The target is actinorhodin polyketide synthase from actinomycetes, or possibly one domain of it. Its site runs from E20 to Y40, with S15 contributing too, and includes an acidic loop (E20 to E22), a strand (S23 to T27), another loop and a short helix (E36 to L38).

Target sequence: MATILSLDKLLALLSESAGEDESIDYTGDILDMEFEALGYDSLAMFNTVNRVERDYGISVGDDIVANAKTPRLLLAEINERLRAVG

The binder is a nanobody, numbered sequentially along its chain.

Starting design: QVQLVESGGGVVQPGRSLRLSCAASGSTSSINNMGWYRQAPGKQRELVASINVGSGATNYADSVKGRFTISRDNSKNTMYLQMNSLKPEDTAVYYCYAVSHPRLPSGKLRISGYWGQGTQVTVSS

Folding the sequences together gives this model.
Amino acid sequence: MATILSLDKLLALLSESAGEDESIDYTGDILDMEFEALGYDSLAMFNTVNRVERDYGISVGDDIVANAKTPRLLLAEINERLRAVG
Amino acid sequence: QVQLVESGGGVVQPGRSLRLSCAASGSTSSINNMGWYRQAPGKQRELVASINVGSGATNYADSVKGRFTISRDNSKNTMYLQMNSLKPEDTAVYYCYAVSHPRLPSGKLRISGYWGQGTQVTVSS
């Protein structure tokens, strides 16, 4: 079974990369809200992407933060890469 | 839970101004970010402007920079969008949103998204 990054795991990594100490949950339809609207700046996003690349041994490209601005888009990009290595 | 009520939409001629308001009520103390999306017929919704409640930092879509100003009155839990120099391309339903990071009894931090019902802005001669 291929490794898939879940929304829950992505948000947990994002929270940690934003300096938050606590586990994270979500409600409402946030998949298509920009990370900026969710309260996360580009530093948090770069740190999150770097953590994903390190933890999963993949490369997602230098421009992913600029191009995949919502959780749905970012998950799709990451999971495409995860499926390619598995 | 957070409730959002928009007002201030209407029909105006190009070059005129409108001011949208979004009043937040309910569990507002954990609101982290607020702003406006818009959706024109047949198009995907787009983020127009956002404001971080804690820092006051704002961001704008390129298409509205210099014309629109977002602000917030913390004492009234009300956010505003001043829309100057309106163009026909600004015609859309405008939705206010709020994102809160409430602390649950379990100690978990939650991301919760809330939306208003929308207010129509029409820029036409």

Each candidate is built on the working design, the best so far, and compared with it. Every structure, and every gain, loss or tie described here, comes from computation rather than measurement.

## Candidate 1: position 99

Problem: What does V99->M in the binder's CDR3 do?

Solution: It is predicted to diminish binding. Methionine rests against the target's M33 and L38, just as valine does. Elsewhere, binder N33 gains hydrogen bonds to the target's backbone, while binder S50 loses its bond to target E36. The contacts offer no clear explanation, though compact valine may simply fit better. V99 stays.

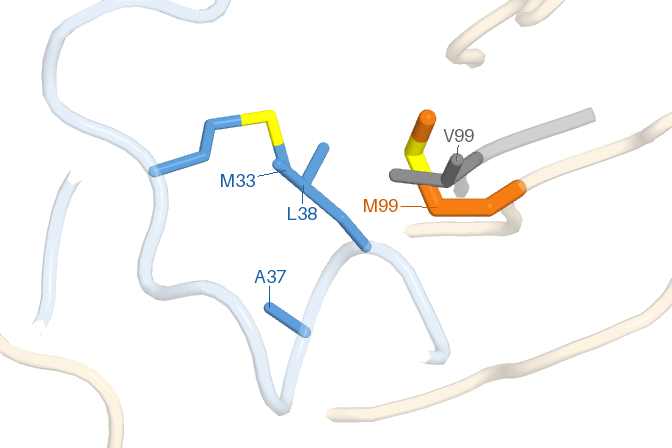
V99->M beside target M33, A37 and L38, with the old side chain gray, the new one orange and the target's residues blue. Dashes in these pictures mark polar contacts in a single prediction; the text counts only contacts that most of the models share.

## Candidate 2: positions 99, 107 and 110

Problem: How do V99->W, G107->K and R110->K fare together in CDR3?

Solution: The predicted effect is negative. The nanobody adopts a different pose, with W99 against the target's Y56 and G57 and K107 against its D62. R110's salt bridge to target D25 is gone, and K110 only grazes target S59. No single change can be blamed, and none is kept.

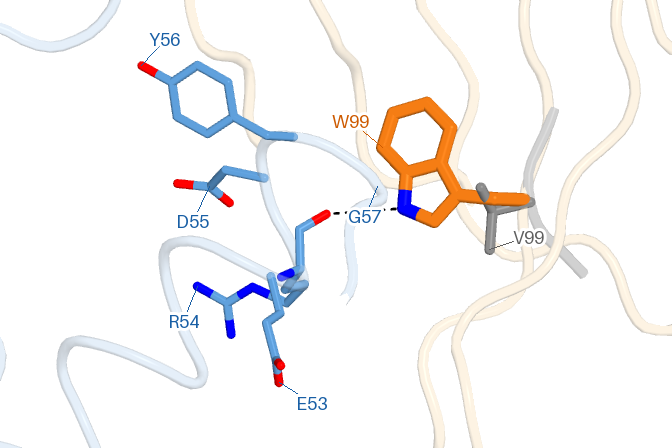
V99->W near target R54, Y56 and G57, with the old binder laid onto the new pose.

## Candidate 3: position 57

Problem: Does A57->S in CDR2 make a difference?

Solution: Predicted binding is essentially unchanged. Neither residue makes lasting contact with the target, so the added hydroxyl presumably has nothing there to bond with. The working design keeps A57.

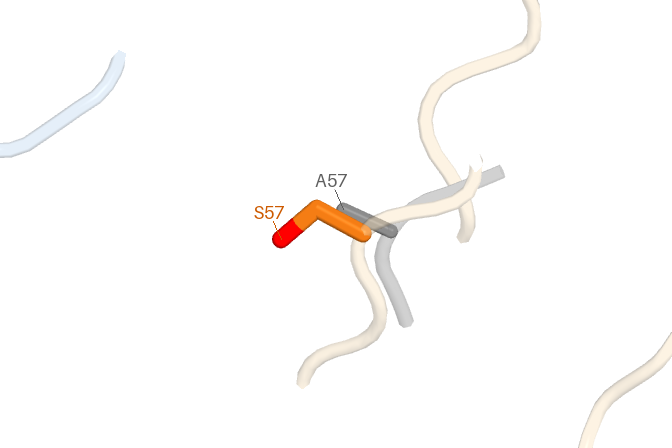
A57->S, with no target residue close enough to draw.

## Candidate 4: positions 33 and 50

Problem: What follows from N33->F in CDR1 and S50->N in CDR2?

Solution: The pair is predicted to be harmful. Binder N33 lies against the target's A37 and G39, whereas phenylalanine retains only G39. S50's hydrogen bond to target E36 gives way to a glancing contact, and the binder's Y37 loses its side-chain bond to target E34. The larger residues may sit poorly against the helix. Both are dropped.

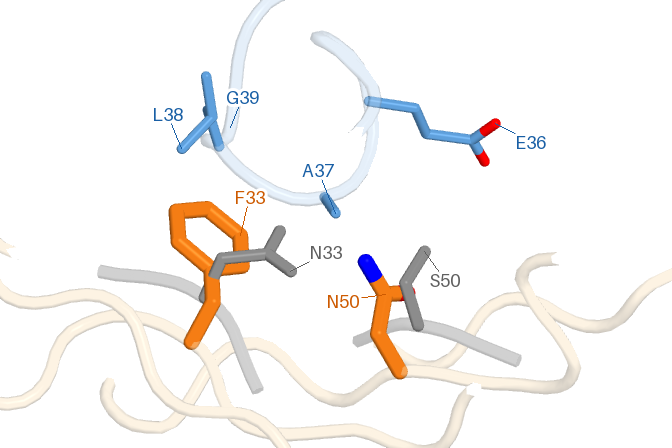
N33->F and S50->N beside target E36, A37, L38 and G39.

## Candidate 5: positions 33 and 110

Problem: What about N33->G in CDR1 with R110->Y in CDR3?

Solution: Predicted binding is reduced. No reliable pose emerges, so the new contacts are unknown. Glycine removes a side chain that touches the target's A37 and G39, and tyrosine cannot reproduce arginine's salt bridge to target D25. Either loss could matter, and neither change is kept.

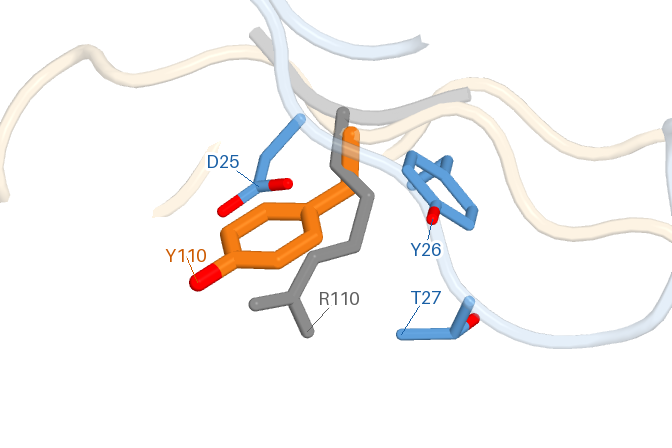
R110->Y with target D25, Y26 and T27.

## Candidate 6: positions 97, 99 and 109

Problem: How does CDR3 respond to Y97->M, V99->S and L109->N?

Solution: They are predicted to diminish binding sharply. The binder cannot be placed with confidence. In the working design, Y97 and V99 cover the target's M33, A37 and L38, while L109 lies along its strand. Removing so much nonpolar surface at once plausibly undermines the interface, so the original residues stay.

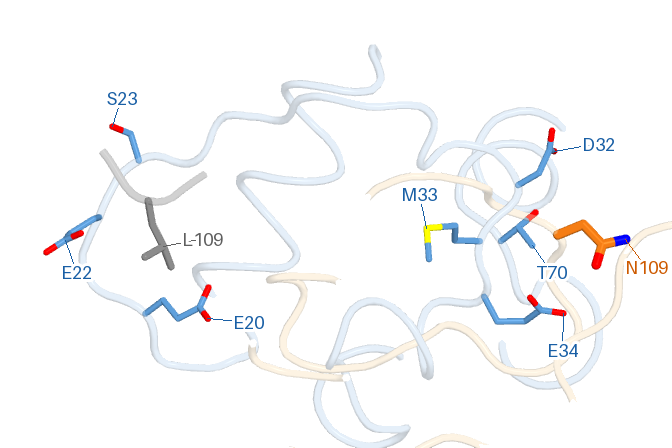
L109->N with target residues including E20, E22 and S23, the variant laid onto the earlier design's pose.

## Candidate 7: position 99

Problem: What does V99->W do on its own?

Solution: The predicted effect is strongly negative. Valine's packing against the target's M33 and L38 is replaced by no dependable pose at all. Together with the methionine result, this suggests a space too tight for larger side chains. V99 remains.

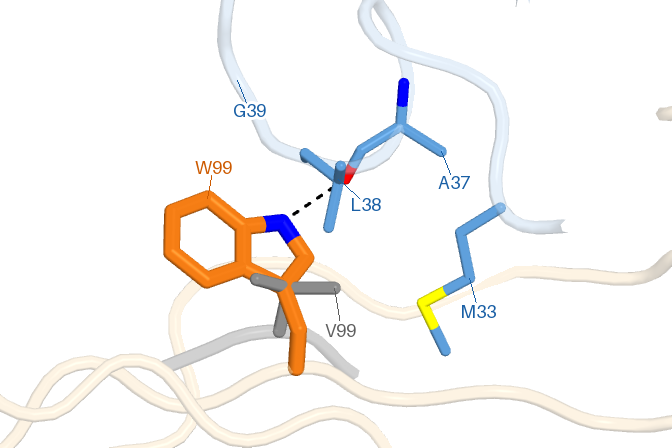
V99->W with target M33, A37, L38 and G39.

## Candidate 8: position 101

Problem: What happens with H101->R in CDR3?

Solution: It is predicted to boost binding. Histidine hydrogen-bonds to the backbone of target L38 and leans on target Y40. Arginine preserves the L38 bond, hydrogen-bonds to Y40 and forms a salt bridge with target E20. Its reach and positive charge appear to suit this acidic edge, outweighing losses such as binder S50's bond to target E36. R101 joins the working design.

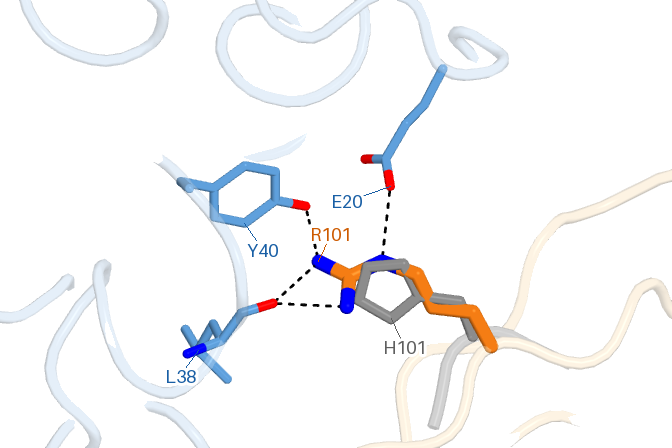
H101->R with target E20, L38 and Y40.

## Candidate 9: position 111

Problem: What is the effect of I111->Y in CDR3?

Solution: Predicted binding is greatly reduced. Tyrosine retains isoleucine's contact with target I24 and its backbone bonds to the strand, and adds a hydrogen bond to target Y40. However, binder R101 loses its bonds to the target's L38 and Y40, so the ring may be crowding it out. I111 stays.

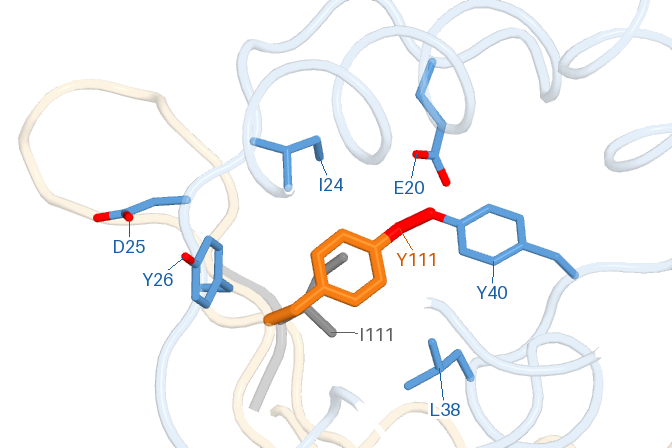
I111->Y with target I24, Y26, L38 and Y40.

## Candidate 10: positions 109, 111 and 113

Problem: How do L109->V, I111->Y and G113->W perform together in CDR3?

Solution: The combination is predicted to be very harmful. V109 touches target E22 rather than E20, and W113 spreads over target T27 to I30 and M33, where glycine makes little contact. Yet position 111 loses its backbone bond to target T27, and binder W115 leaves target M33. Since I111->Y alone carries a large predicted penalty, the other changes are hard to judge. All are dropped.

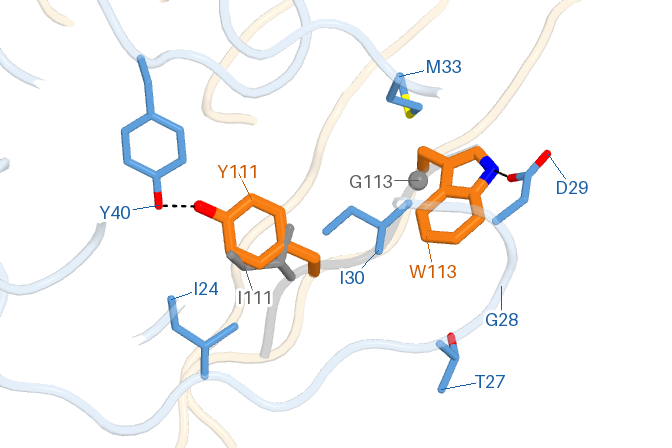
I111->Y and G113->W with target I24, T27, I30, M33 and Y40.

## Candidate 11: position 101

Problem: How does R101->F in CDR3 compare?

Solution: Its predicted effect is negative. Phenylalanine rests on target Y40 but gives up the salt bridge to target E20 and the hydrogen bonds to L38 and Y40. Ring packing seems a poor substitute for these polar links, and R101 is retained.

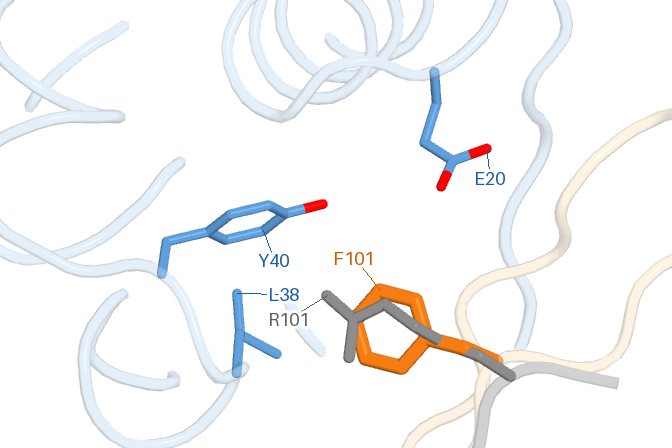
R101->F with target E20, L38 and Y40.

## Candidate 12: positions 59, 101 and 108

Problem: What comes of N59->S in CDR2 with R101->S and K108->V in CDR3?

Solution: Predicted binding is much reduced. S59 still hydrogen-bonds to target E36, and V108 adds target I24 to lysine's contact with S23. S101, however, loses steady contact with the target, and the binder's framework loosens around target E34 and A37. Losing arginine is a likely contributor, though it is not isolated here. Nothing carries forward.

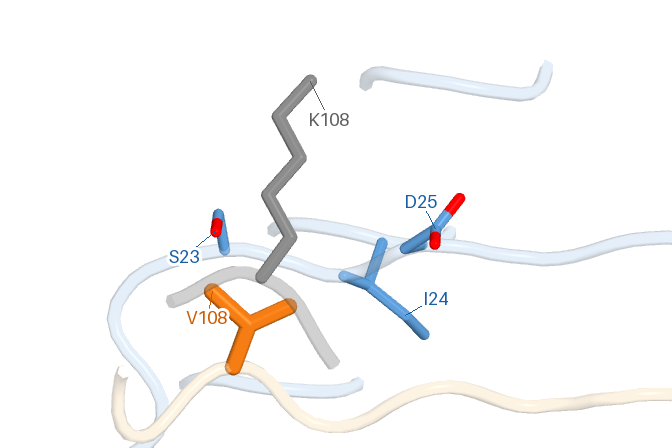
K108->V beside target S23, I24 and D25.

## Candidate 13: positions 59, 108 and 112

Problem: What do N59->K in CDR2 and K108->Q and S112->Q in CDR3 add up to?

Solution: They are predicted to be harmless, with no real gain. Q108 extends its contact to target D25, and Q112 hydrogen-bonds to target T27, which serine only brushes. Meanwhile, K59 lacks asparagine's bond to target E36, and binder Y37 loses contacts with target E34. These effects may cancel, and the working design stands.

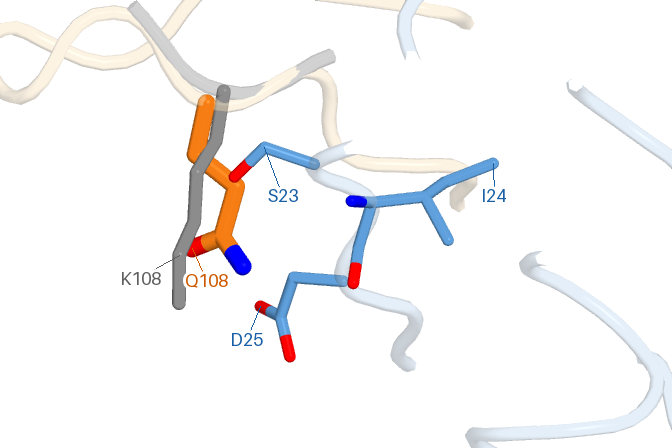
K108->Q beside target S23, I24 and D25.

## Candidate 14: positions 102 and 113

Problem: What results from P102->E and G113->A in CDR3?

Solution: The pair is predicted to be helpful. Position 102 has no steady target contact before or after. Where glycine just skims target T27, alanine makes a backbone hydrogen bond to it and nestles against target M33. The methyl group may fill a small gap, but an indirect contribution from E102 remains possible. Both enter the working design.

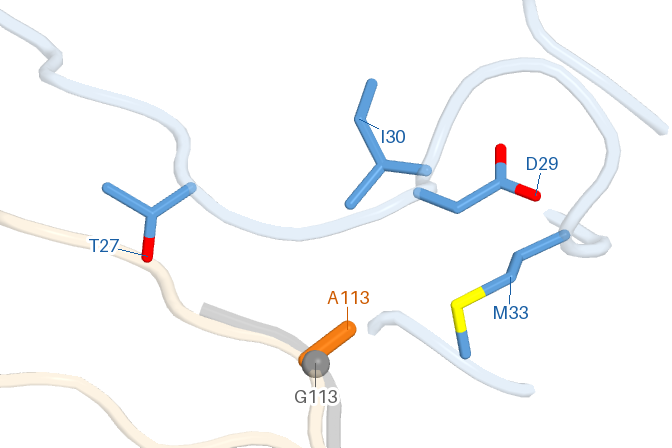
G113->A with target T27, D29, I30 and M33.

## Candidate 15: positions 32, 54 and 107

Problem: How do N32->S in CDR1, G54->R in CDR2 and G107->K in CDR3 fare?

Solution: Predicted binding is improved. None of the old residues steadily touches the target, nor do S32 and R54. K107 forms a salt bridge with target D21 and a backbone bond with target S23. Charge pairing is a plausible explanation, although lysine is never tested alone and also appears in candidate 2, with its different pose and negative predicted effect. All three are kept.

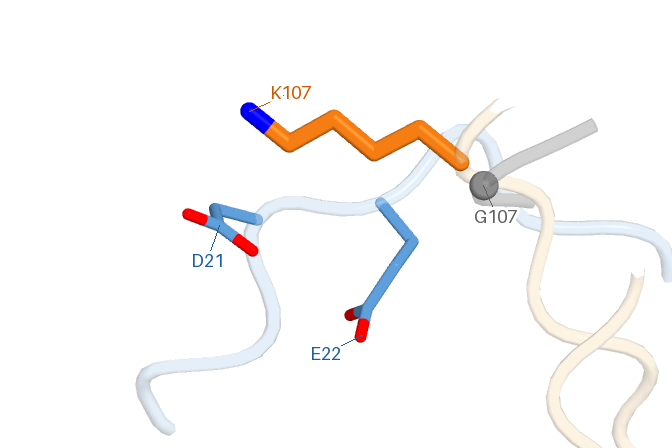
G107->K beside target D21 and E22.

## Candidate 16: positions 103 and 113

Problem: What do R103->H and A113->Y do in CDR3?

Solution: They are predicted to diminish binding. Histidine trades arginine's salt bridge with target E22 for a hydrogen bond and packing. Tyrosine reaches target G28 and D29 but loses alanine's backbone bond to T27, and binder K107's bridge to target D21 also disappears. Weaker charge pairing or extra bulk could be responsible. Neither change is kept.

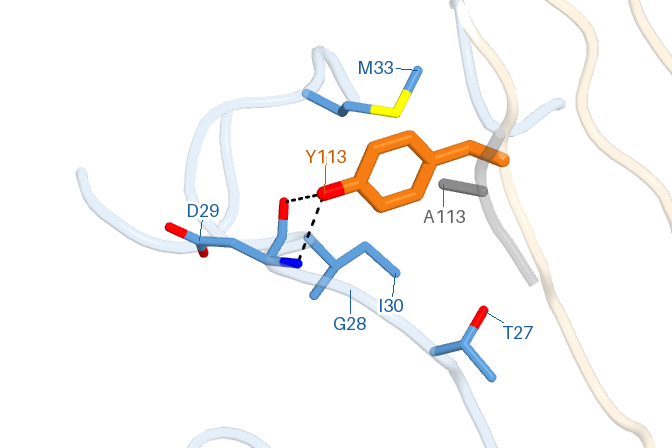
A113->Y with target T27, G28, D29, I30 and M33.

## What this target wants

The best design is candidate 15, which carries N32->S, G54->R, H101->R, P102->E, G107->K and G113->A. Its modelled interface is confident, and its predicted binding is much improved over the start.

Final design: QVQLVESGGGVVQPGRSLRLSCAASGSTSSISNMGWYRQAPGKQRELVASINVRSGATNYADSVKGRFTISRDNSKNTMYLQMNSLKPEDTAVYYCYAVSRERLPSKKLRISAYWGQGTQVTVSS

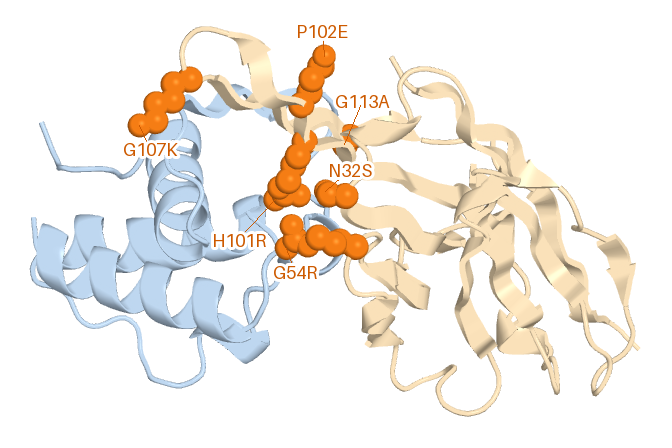
The whole final complex, with the target pale blue, the binder pale orange and side chains that differ from the start as orange spheres.

The predictions favor long, positive side chains facing the target's acidic loop and strand: binder R101 pairs with E20, R103 with E22, K107 with D21 and R110 with D25. R101 has the clearest support, from changes made singly.

They also favor a CDR3 that runs along the target's strand, with backbone bonds from K107, L109, I111 and A113. Aliphatic side chains suit 109 and 111, and a small one suits 113. The target's M33, A37 and L38 are covered by the binder's compact V99 and aromatic Y37, Y97 and W115, helped by L47. Binder Y37 and N59 supply hydrogen bonds to target E34 and E36.

The changes to avoid, on these predictions, are larger residues at 99, tyrosine at 111 and loss of arginine at 101. Large aromatics at 113 also look unfavorable, though they are tested only in combinations. Extra contacts are a poor bargain when they displace existing salt bridges or backbone bonds.